Q: The target is a bacterial UDP-2-acetamido-3-amino-2,3-dideoxy-D-glucuronate N-acetyltransferase, or part of it: MEDGVFCGPSMVFTNIYNPRAEIGKMDQVRPTLVKKGATLGANCTIVCGHTIGSYAFIGAGAVVTKDVPDYALMVGNPARQIGWMCTCGERLNAALQCVVCKRKYEKVNEGLCPLNT

The starting design is a 93-residue minibinder: GRREREMREFVERLERIGEESKDREYARRIVERVKKDEVYREYFFELYLTKVREGKSPEEATELLLRAAVRYAKKGLRGAAFYVNVGAEFLNQ

A model of the two together, with the target as the first chain:
Amino acid sequence: MEDGVFCGPSMVFTNIYNPRAEIGKMDQVRPTLVKKGATLGANCTIVCGHTIGSYAFIGAGAVVTKDVPDYALMVGNPARQIGWMCTCGERLNAALQCVVCKRKYEKVNEGLCPLNT
Amino acid sequence: GRREREMREFVERLERIGEESKDREYARRIVERVKKDEVYREYFFELYLTKVREGKSPEEATELLLRAAVRYAKKGLRGAAFYVNVGAEFLNQ
């Protein structure tokens, strides 16, 4: 896990793609990368082999089964994106601007990148 | 579909329970935001579904969720801090 990651209580990482694997089948381990600033909500589950993007917010109880874009707000089982979250912890509006701190973002690939001035 | 119906029933239940709350003003603010803000509504509904799937009754799950939300709203939490603390309390009671 990278810097600034917050992990909620009772959250779980899985590290084996096939839990019935025999001893010695360590090649079935699929690493998970949690990028900086991500929040992992209480009781969430991160299925191995996926990247949790920078400043992504994983809702409490969510089950993540695919890569999560940078700044994405994810909920549910299976987790789905329901919005975007600013580095300050507030949500973005439809124009990709934080409604509180006014920081702006732009789409980059599947995620966001802050607009620096 | 079924999910939309269940969400409407959840919101209606939340509103009814909110009118009976000891902290009615805070409960009303939460209910109004759930009604107006789709992201807020989706977050609350997914928490609710998690507990119902574990065997809580819809009424009990709704009451516990609203109680947690009011508690942290009264403490002035917002944004990520609000979501994190409400989720943690509700799911780990």

How does it sit on the target?

A: Mainly through helices 3 and 5. The binder's Tyr43 lies against target Gly59 and Val75, while its Ala80, Tyr83 and Val84 gather around target Phe57. Salt bridges join binder Asp37 to target Arg91, binder Glu42 and Glu46 to target Arg80, and binder Arg78 to target Glu90. All structures and binding outcomes here are computed, not measured.

Q: Each round edits the parent, the best binder so far. What comes of methionine in place of Arg3 and Arg53, serine in place of Tyr83 and aspartate in place of Gly87?

A: Tyr83 rests against target Phe57, Met85 and Arg91, hydrogen-bonding to the last. Gly87 grazes target Ala60, Arg3 is near target Arg80, and Arg53 has no lasting contact. The variant is predicted to bind far worse, with no reliable pose. Losing the aromatic ring is one plausible cause.

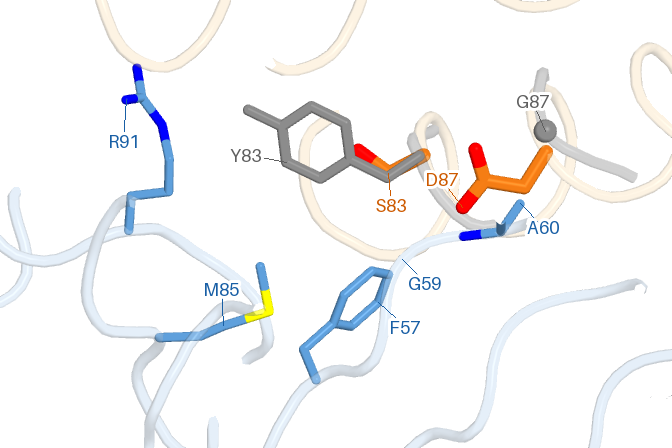
Serine in place of Tyr83 and aspartate in place of Gly87, overlaid on the parent's pose, with old side chains gray, new ones orange and target residues, including Phe57 and Ala60, blue. In every panel, a dashed line is a polar contact in that particular model; some don't hold up in repeat predictions, and the text doesn't count them.

Q: And valine in place of Asp37, with isoleucine in place of Val39?

A: Asp37, in a loop, pairs with target Arg91; Val39 touches that arginine and target Ile82. This scores far below the parent and cannot be placed confidently, perhaps because valine cannot form the salt bridge.

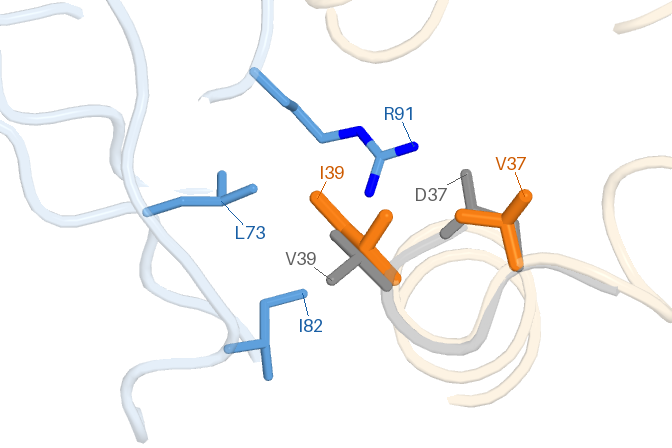
Valine in place of Asp37 and isoleucine in place of Val39, overlaid on the parent's pose near target Ile82 and Arg91.

Q: What about glutamate in place of Arg3 and Tyr83, and serine in place of Arg53 and Asn92?

A: Asn92 hydrogen-bonds to target Asn43; the others sit as before. The edits are expected to reduce affinity greatly, and the pose is uncertain. Glutamate probably makes a poor substitute for a ring against target Phe57 and Met85.

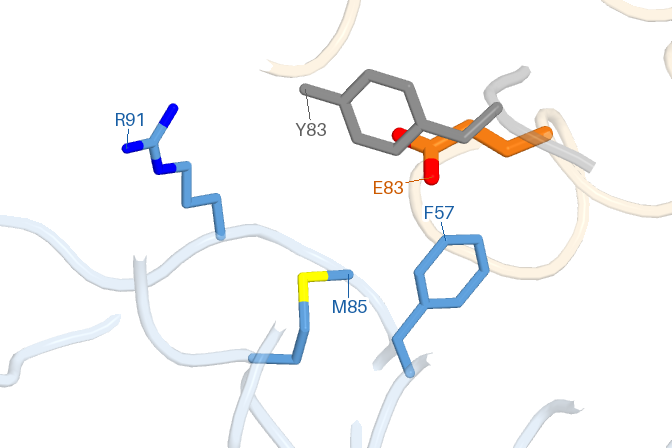
Glutamate in place of Tyr83, beside target Phe57, Met85 and Arg91.

Q: Glutamate in place of Lys22, and alanine in place of Val84?

A: Lys22 is in a loop off the interface; Val84 touches target Phe6 and Phe57. This is predicted to bind better and becomes the parent. Ala84 keeps only the Phe57 contact, and Glu22 makes none. A smaller side chain may let helix 5 settle more comfortably.

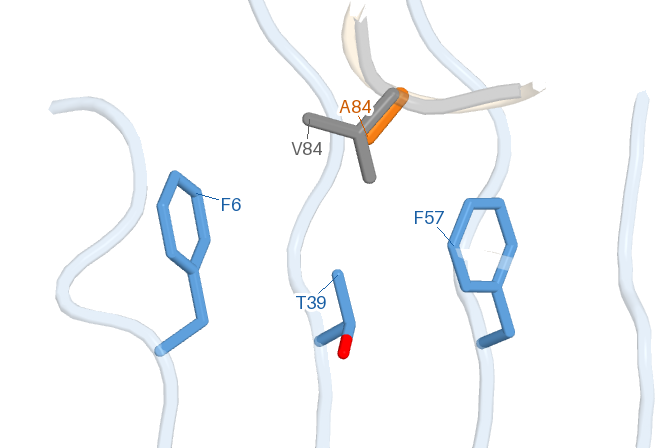
Alanine in place of Val84, near target Phe6 and Phe57.

Q: How about serine in place of Tyr43 and glutamate in place of Leu91?

A: Tyr43 covers target Gly59 and Val75, and Leu91 covers target Asn43 and Ala60. By the model, the variant is far less likely to bind, and no clear pose emerges. Both edits probably strip away useful nonpolar packing.

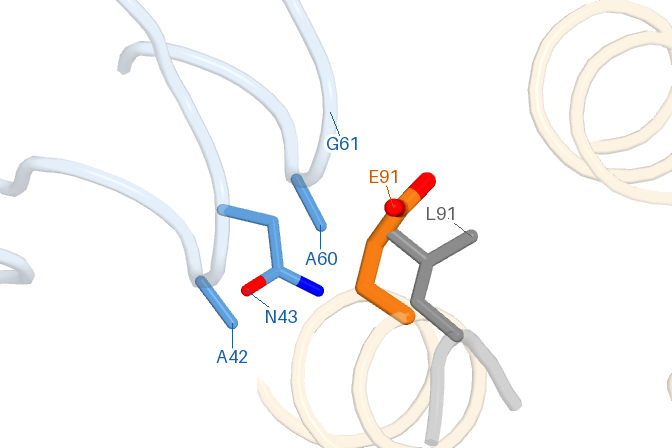
Glutamate in place of Leu91, overlaid on the parent's pose near target Asn43 and Ala60.

Q: Alanine in place of Arg33, with aspartate in place of Glu89?

A: Arg33, on helix 2, is near the like-charged target Arg91; Glu89 has no regular partner. This scores about level with the parent, which stays. Neither new residue engages the target, and the repulsion removed seems to matter little.

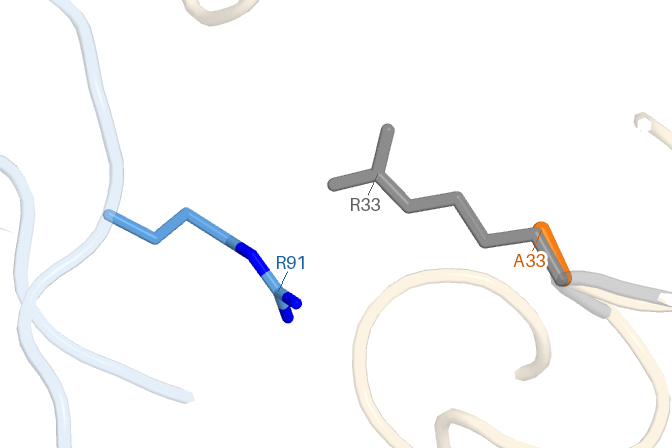
Alanine in place of Arg33, near target Arg91.

Q: What follows from tyrosine in place of Ala73 and valine in place of Ala84?

A: Ala73, on helix 4, is off the interface; Ala84 touches target Phe57. The pair is computed to be strongly unfavorable. Val84 regains target Phe6 and Tyr73 makes no contact, while binder Arg78 loses target Glu90 and Tyr83 stops packing against target Arg91. Added bulk at either site may shift the binder.

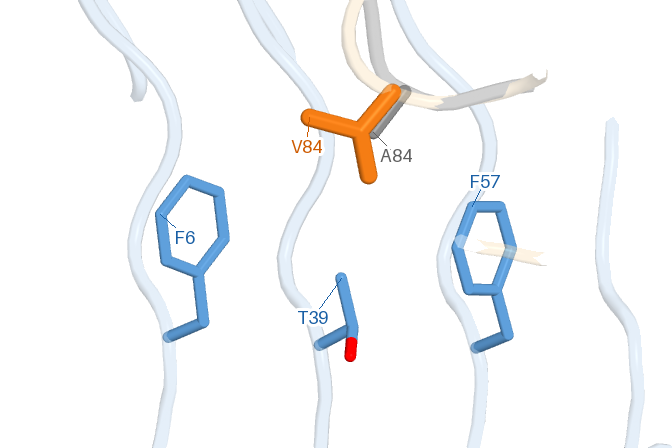
Valine in place of Ala84, near target Phe6 and Phe57.

Q: Lysine in place of Met7, and leucine in place of Tyr40?

A: Met7, on helix 1, has no stable target contact, and Tyr40 only brushes target Arg91. This scores above the parent and replaces it. The new residues touch no more than the old, though binder Arg33 no longer sits near target Arg91. The contacts don't clearly explain the gain.

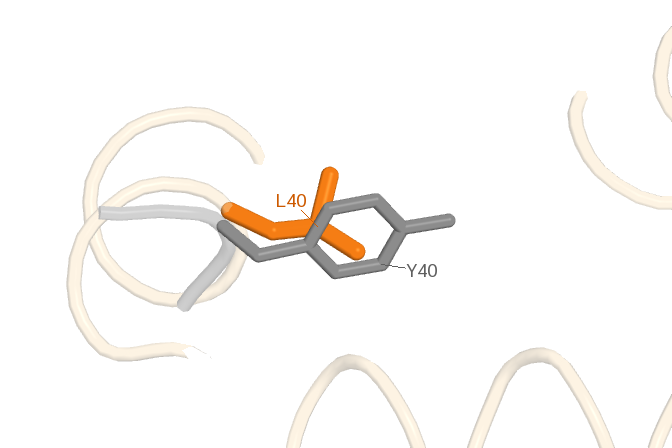
Leucine in place of Tyr40, with no target residue close enough to show.

Q: And tyrosine in place of Leu40, with valine in place of Ala84?

A: Leu40 skims target Arg91, and Ala84 meets target Phe57. The result is predicted to bind far worse. Tyr40 still only skims, and Val84 adds target Phe6. Binder Arg33 again approaches target Arg91, while two contacts the parent has acquired disappear: Tyr43's hydrogen bond to the target Ala60 backbone and Ala80's packing against target Met85. Crowding by valine is again a suspect.

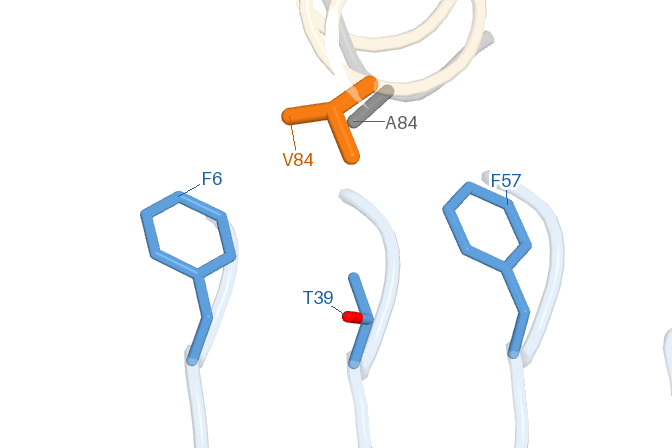
Valine in place of Ala84, beside target Phe6, Thr39 and Phe57.

Q: What of tyrosine in place of Arg3, methionine in place of Leu14, valine in place of Thr50 and lysine in place of Ala80?

A: Ala80 touches target Phe57, Met85 and Gly89, with a backbone hydrogen bond to the glycine. Arg3 is near target Arg80; the other two lack contacts. The set is expected to enhance affinity and is carried forward. Lys80 keeps alanine's contacts and adds a hydrogen bond to target Thr39, while the other new residues make no steady contact. That bond and reduced repulsion at position 3 may both help.

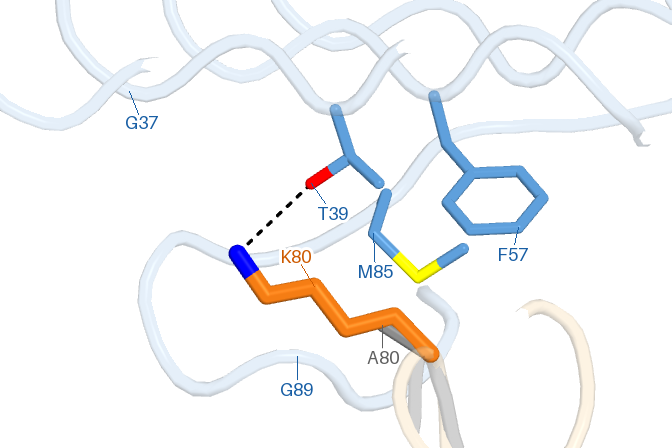
Lysine in place of Ala80, among target Thr39, Phe57, Met85 and Gly89.

Q: Leucine in place of Asp37, and methionine in place of Ala88?

A: Asp37 bridges to target Arg91; Ala88 now lightly touches target Ala42 and Ala60. This scores far below the parent, without a dependable pose. The lost charge pair, crowding at position 88, or both could be responsible.

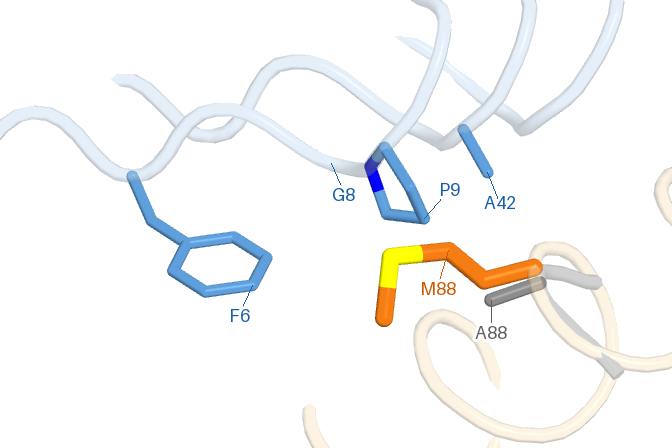
Methionine in place of Ala88, overlaid on the parent's pose near target Pro9 and Ala42.

Q: How do histidine in place of Leu47 and isoleucine in place of Ala88 fare?

A: Leu47 leans on target Ala60, which Ala88 grazes along with target Ala42. The edits are computed to be highly unfavorable. His47 contacts target Gly59 and Ala60, bonding to the latter's backbone; Ile88 meets target Pro9 and Ala42; Tyr3 bonds to target Arg80. But binder Tyr43 loses its Gly59 packing and Ala60 bond, and Glu46 loses target Gly76. Histidine may be displacing the tyrosine.

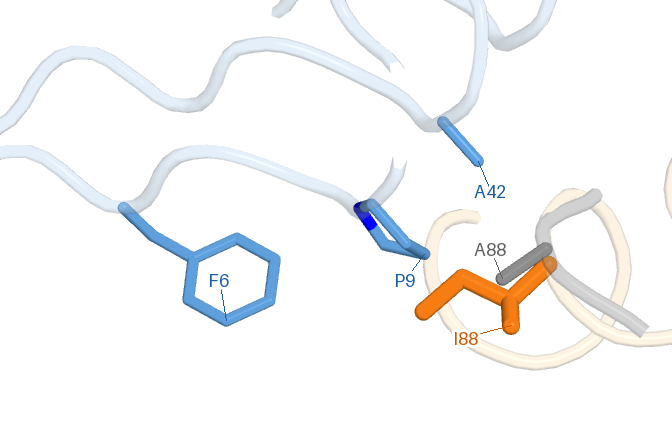
Isoleucine in place of Ala88, near target Pro9 and Ala42.

Q: Tyrosine in place of Leu40, with leucine in place of Lys80?

A: Leu40 brushes target Arg91, and Lys80 bonds to target Thr39. Binding is much less likely, by the model. Leu80 keeps the packing and backbone bond but cannot hydrogen-bond to Thr39. Tyr40 adds no contact. Binder Tyr43 trades its target Ala60 bond for packing against target Phe57, Tyr83 loses target Met85, and Arg33 nears target Arg91. The lost hydrogen bonds may explain the drop.

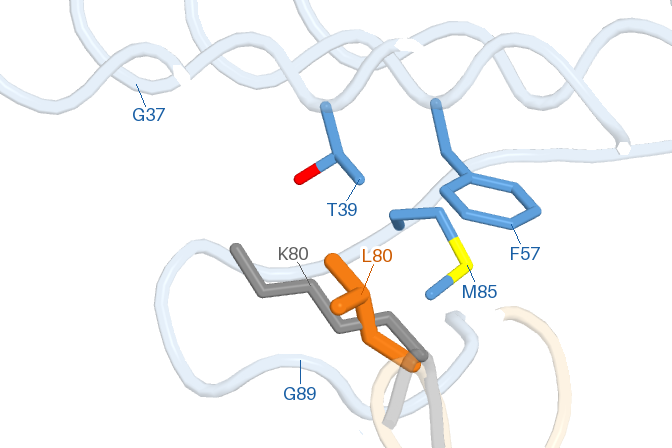
Leucine in place of Lys80, near target Thr39, Phe57 and Met85.

Q: What about serine in place of Asp37 and Glu54, arginine in place of Lys80 and glutamate in place of Ala88?

A: Asp37 holds target Arg91, Lys80 holds target Thr39, Ala88 skims target Ala42, and Glu54 is free. The variant is predicted to bind much worse. The new arginine keeps Thr39 and bonds to the backbone of target Tyr55 and Ala56, Glu88 presses on Ala42, and Tyr3 bonds to target Arg80. However, neither serine makes contact, the backbone bond to target Gly89 goes, and binder positions 37 and 83 both release Arg91. Those losses probably outweigh the additions.

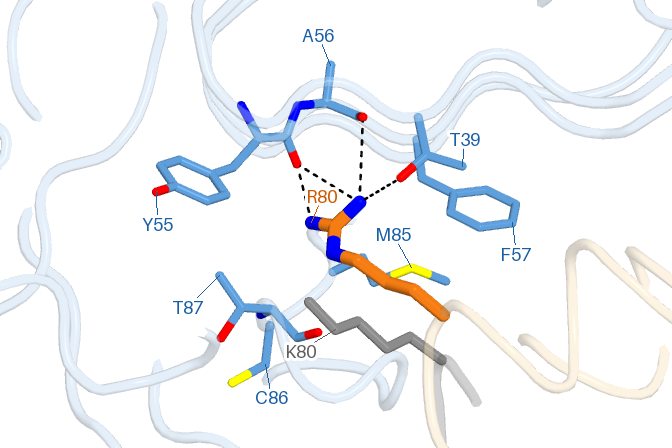
Arginine in place of Lys80, near target Thr39, Tyr55, Ala56 and Phe57.

Q: Tyrosine in place of Leu40, glutamate in place of Arg78, leucine in place of Ala88 and serine in place of Asn92?

A: Arg78 pairs with target Glu90; the others make only glancing contact, Asn92 now with target Pro9. This is expected to reduce affinity sharply and yields no convincing pose. Putting an acid opposite Glu90 plausibly turns attraction into repulsion.

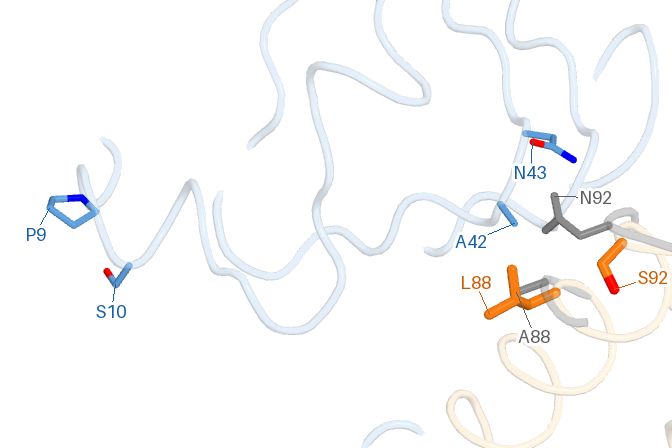
Leucine in place of Ala88 and serine in place of Asn92, near target Pro9, Ala42 and Asn43.

Q: And glutamine in place of Glu46, tyrosine in place of Ala84, tryptophan in place of Ala88 and isoleucine in place of Leu91?

A: Glu46 lies along target Val75 and Gly76 and pairs with target Arg80. Ala84, Ala88 and Leu91 face target Phe57, Ala42 and Asn43, respectively. This scores far below the parent, with its placement unresolved. Glutamine lacks the charge for a salt bridge, and the two large rings probably don't fit.

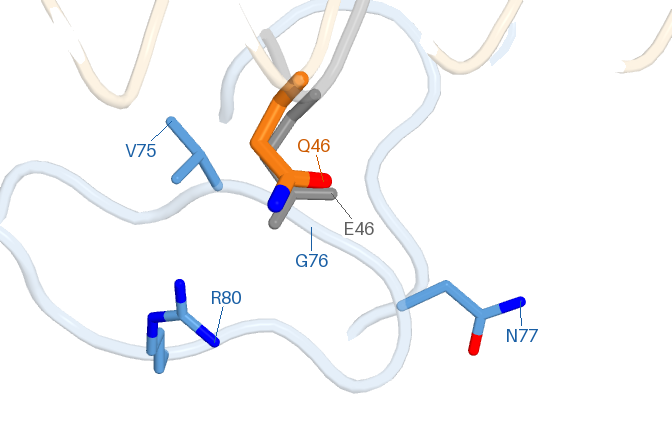
Glutamine in place of Glu46, near target Val75, Gly76 and Arg80.

Q: Which design is best overall?

A: The one from round ten, which is predicted to bind far better than the start and has a confidently modelled interface: GRYEREKREFVERMERIGEESEDREYARRIVERVKKDEVLREYFFELYLVKVREGKSPEEATELLLRAAVRYAKKGLRGKAFYANVGAEFLNQ

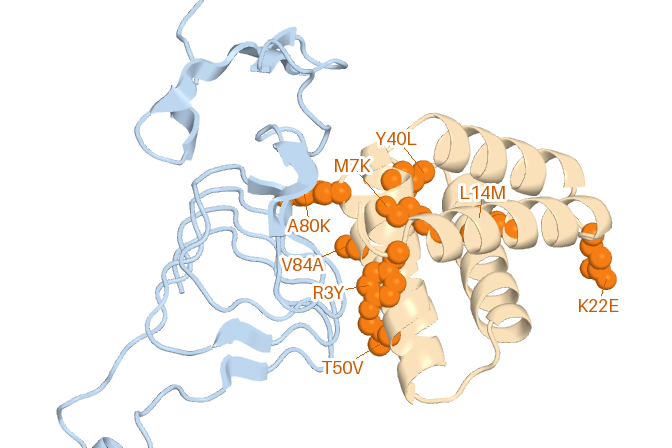
The final complex, with the target pale blue, the binder pale orange and side chains that differ from the start as orange spheres.

Q: What does this target want from a binder?

A: The predictions favor complementary charges: acids at binder position 37 for target Arg91 and at 42 and 46 for target Arg80, plus arginine at 78 for target Glu90. They favor tyrosines at 43 and 83, over target Gly59 and Phe57 respectively, supported by nonpolar Val39, Leu47 and Leu91. Lysine at 80 offers both packing and a bond to target Thr39, and leucine looks preferable to tyrosine at 40.

They disfavor side chains larger than alanine at 84 and 88, broken salt bridges, and new contacts gained at the expense of established ones. Since every round combines edits, each single-position preference remains an inference.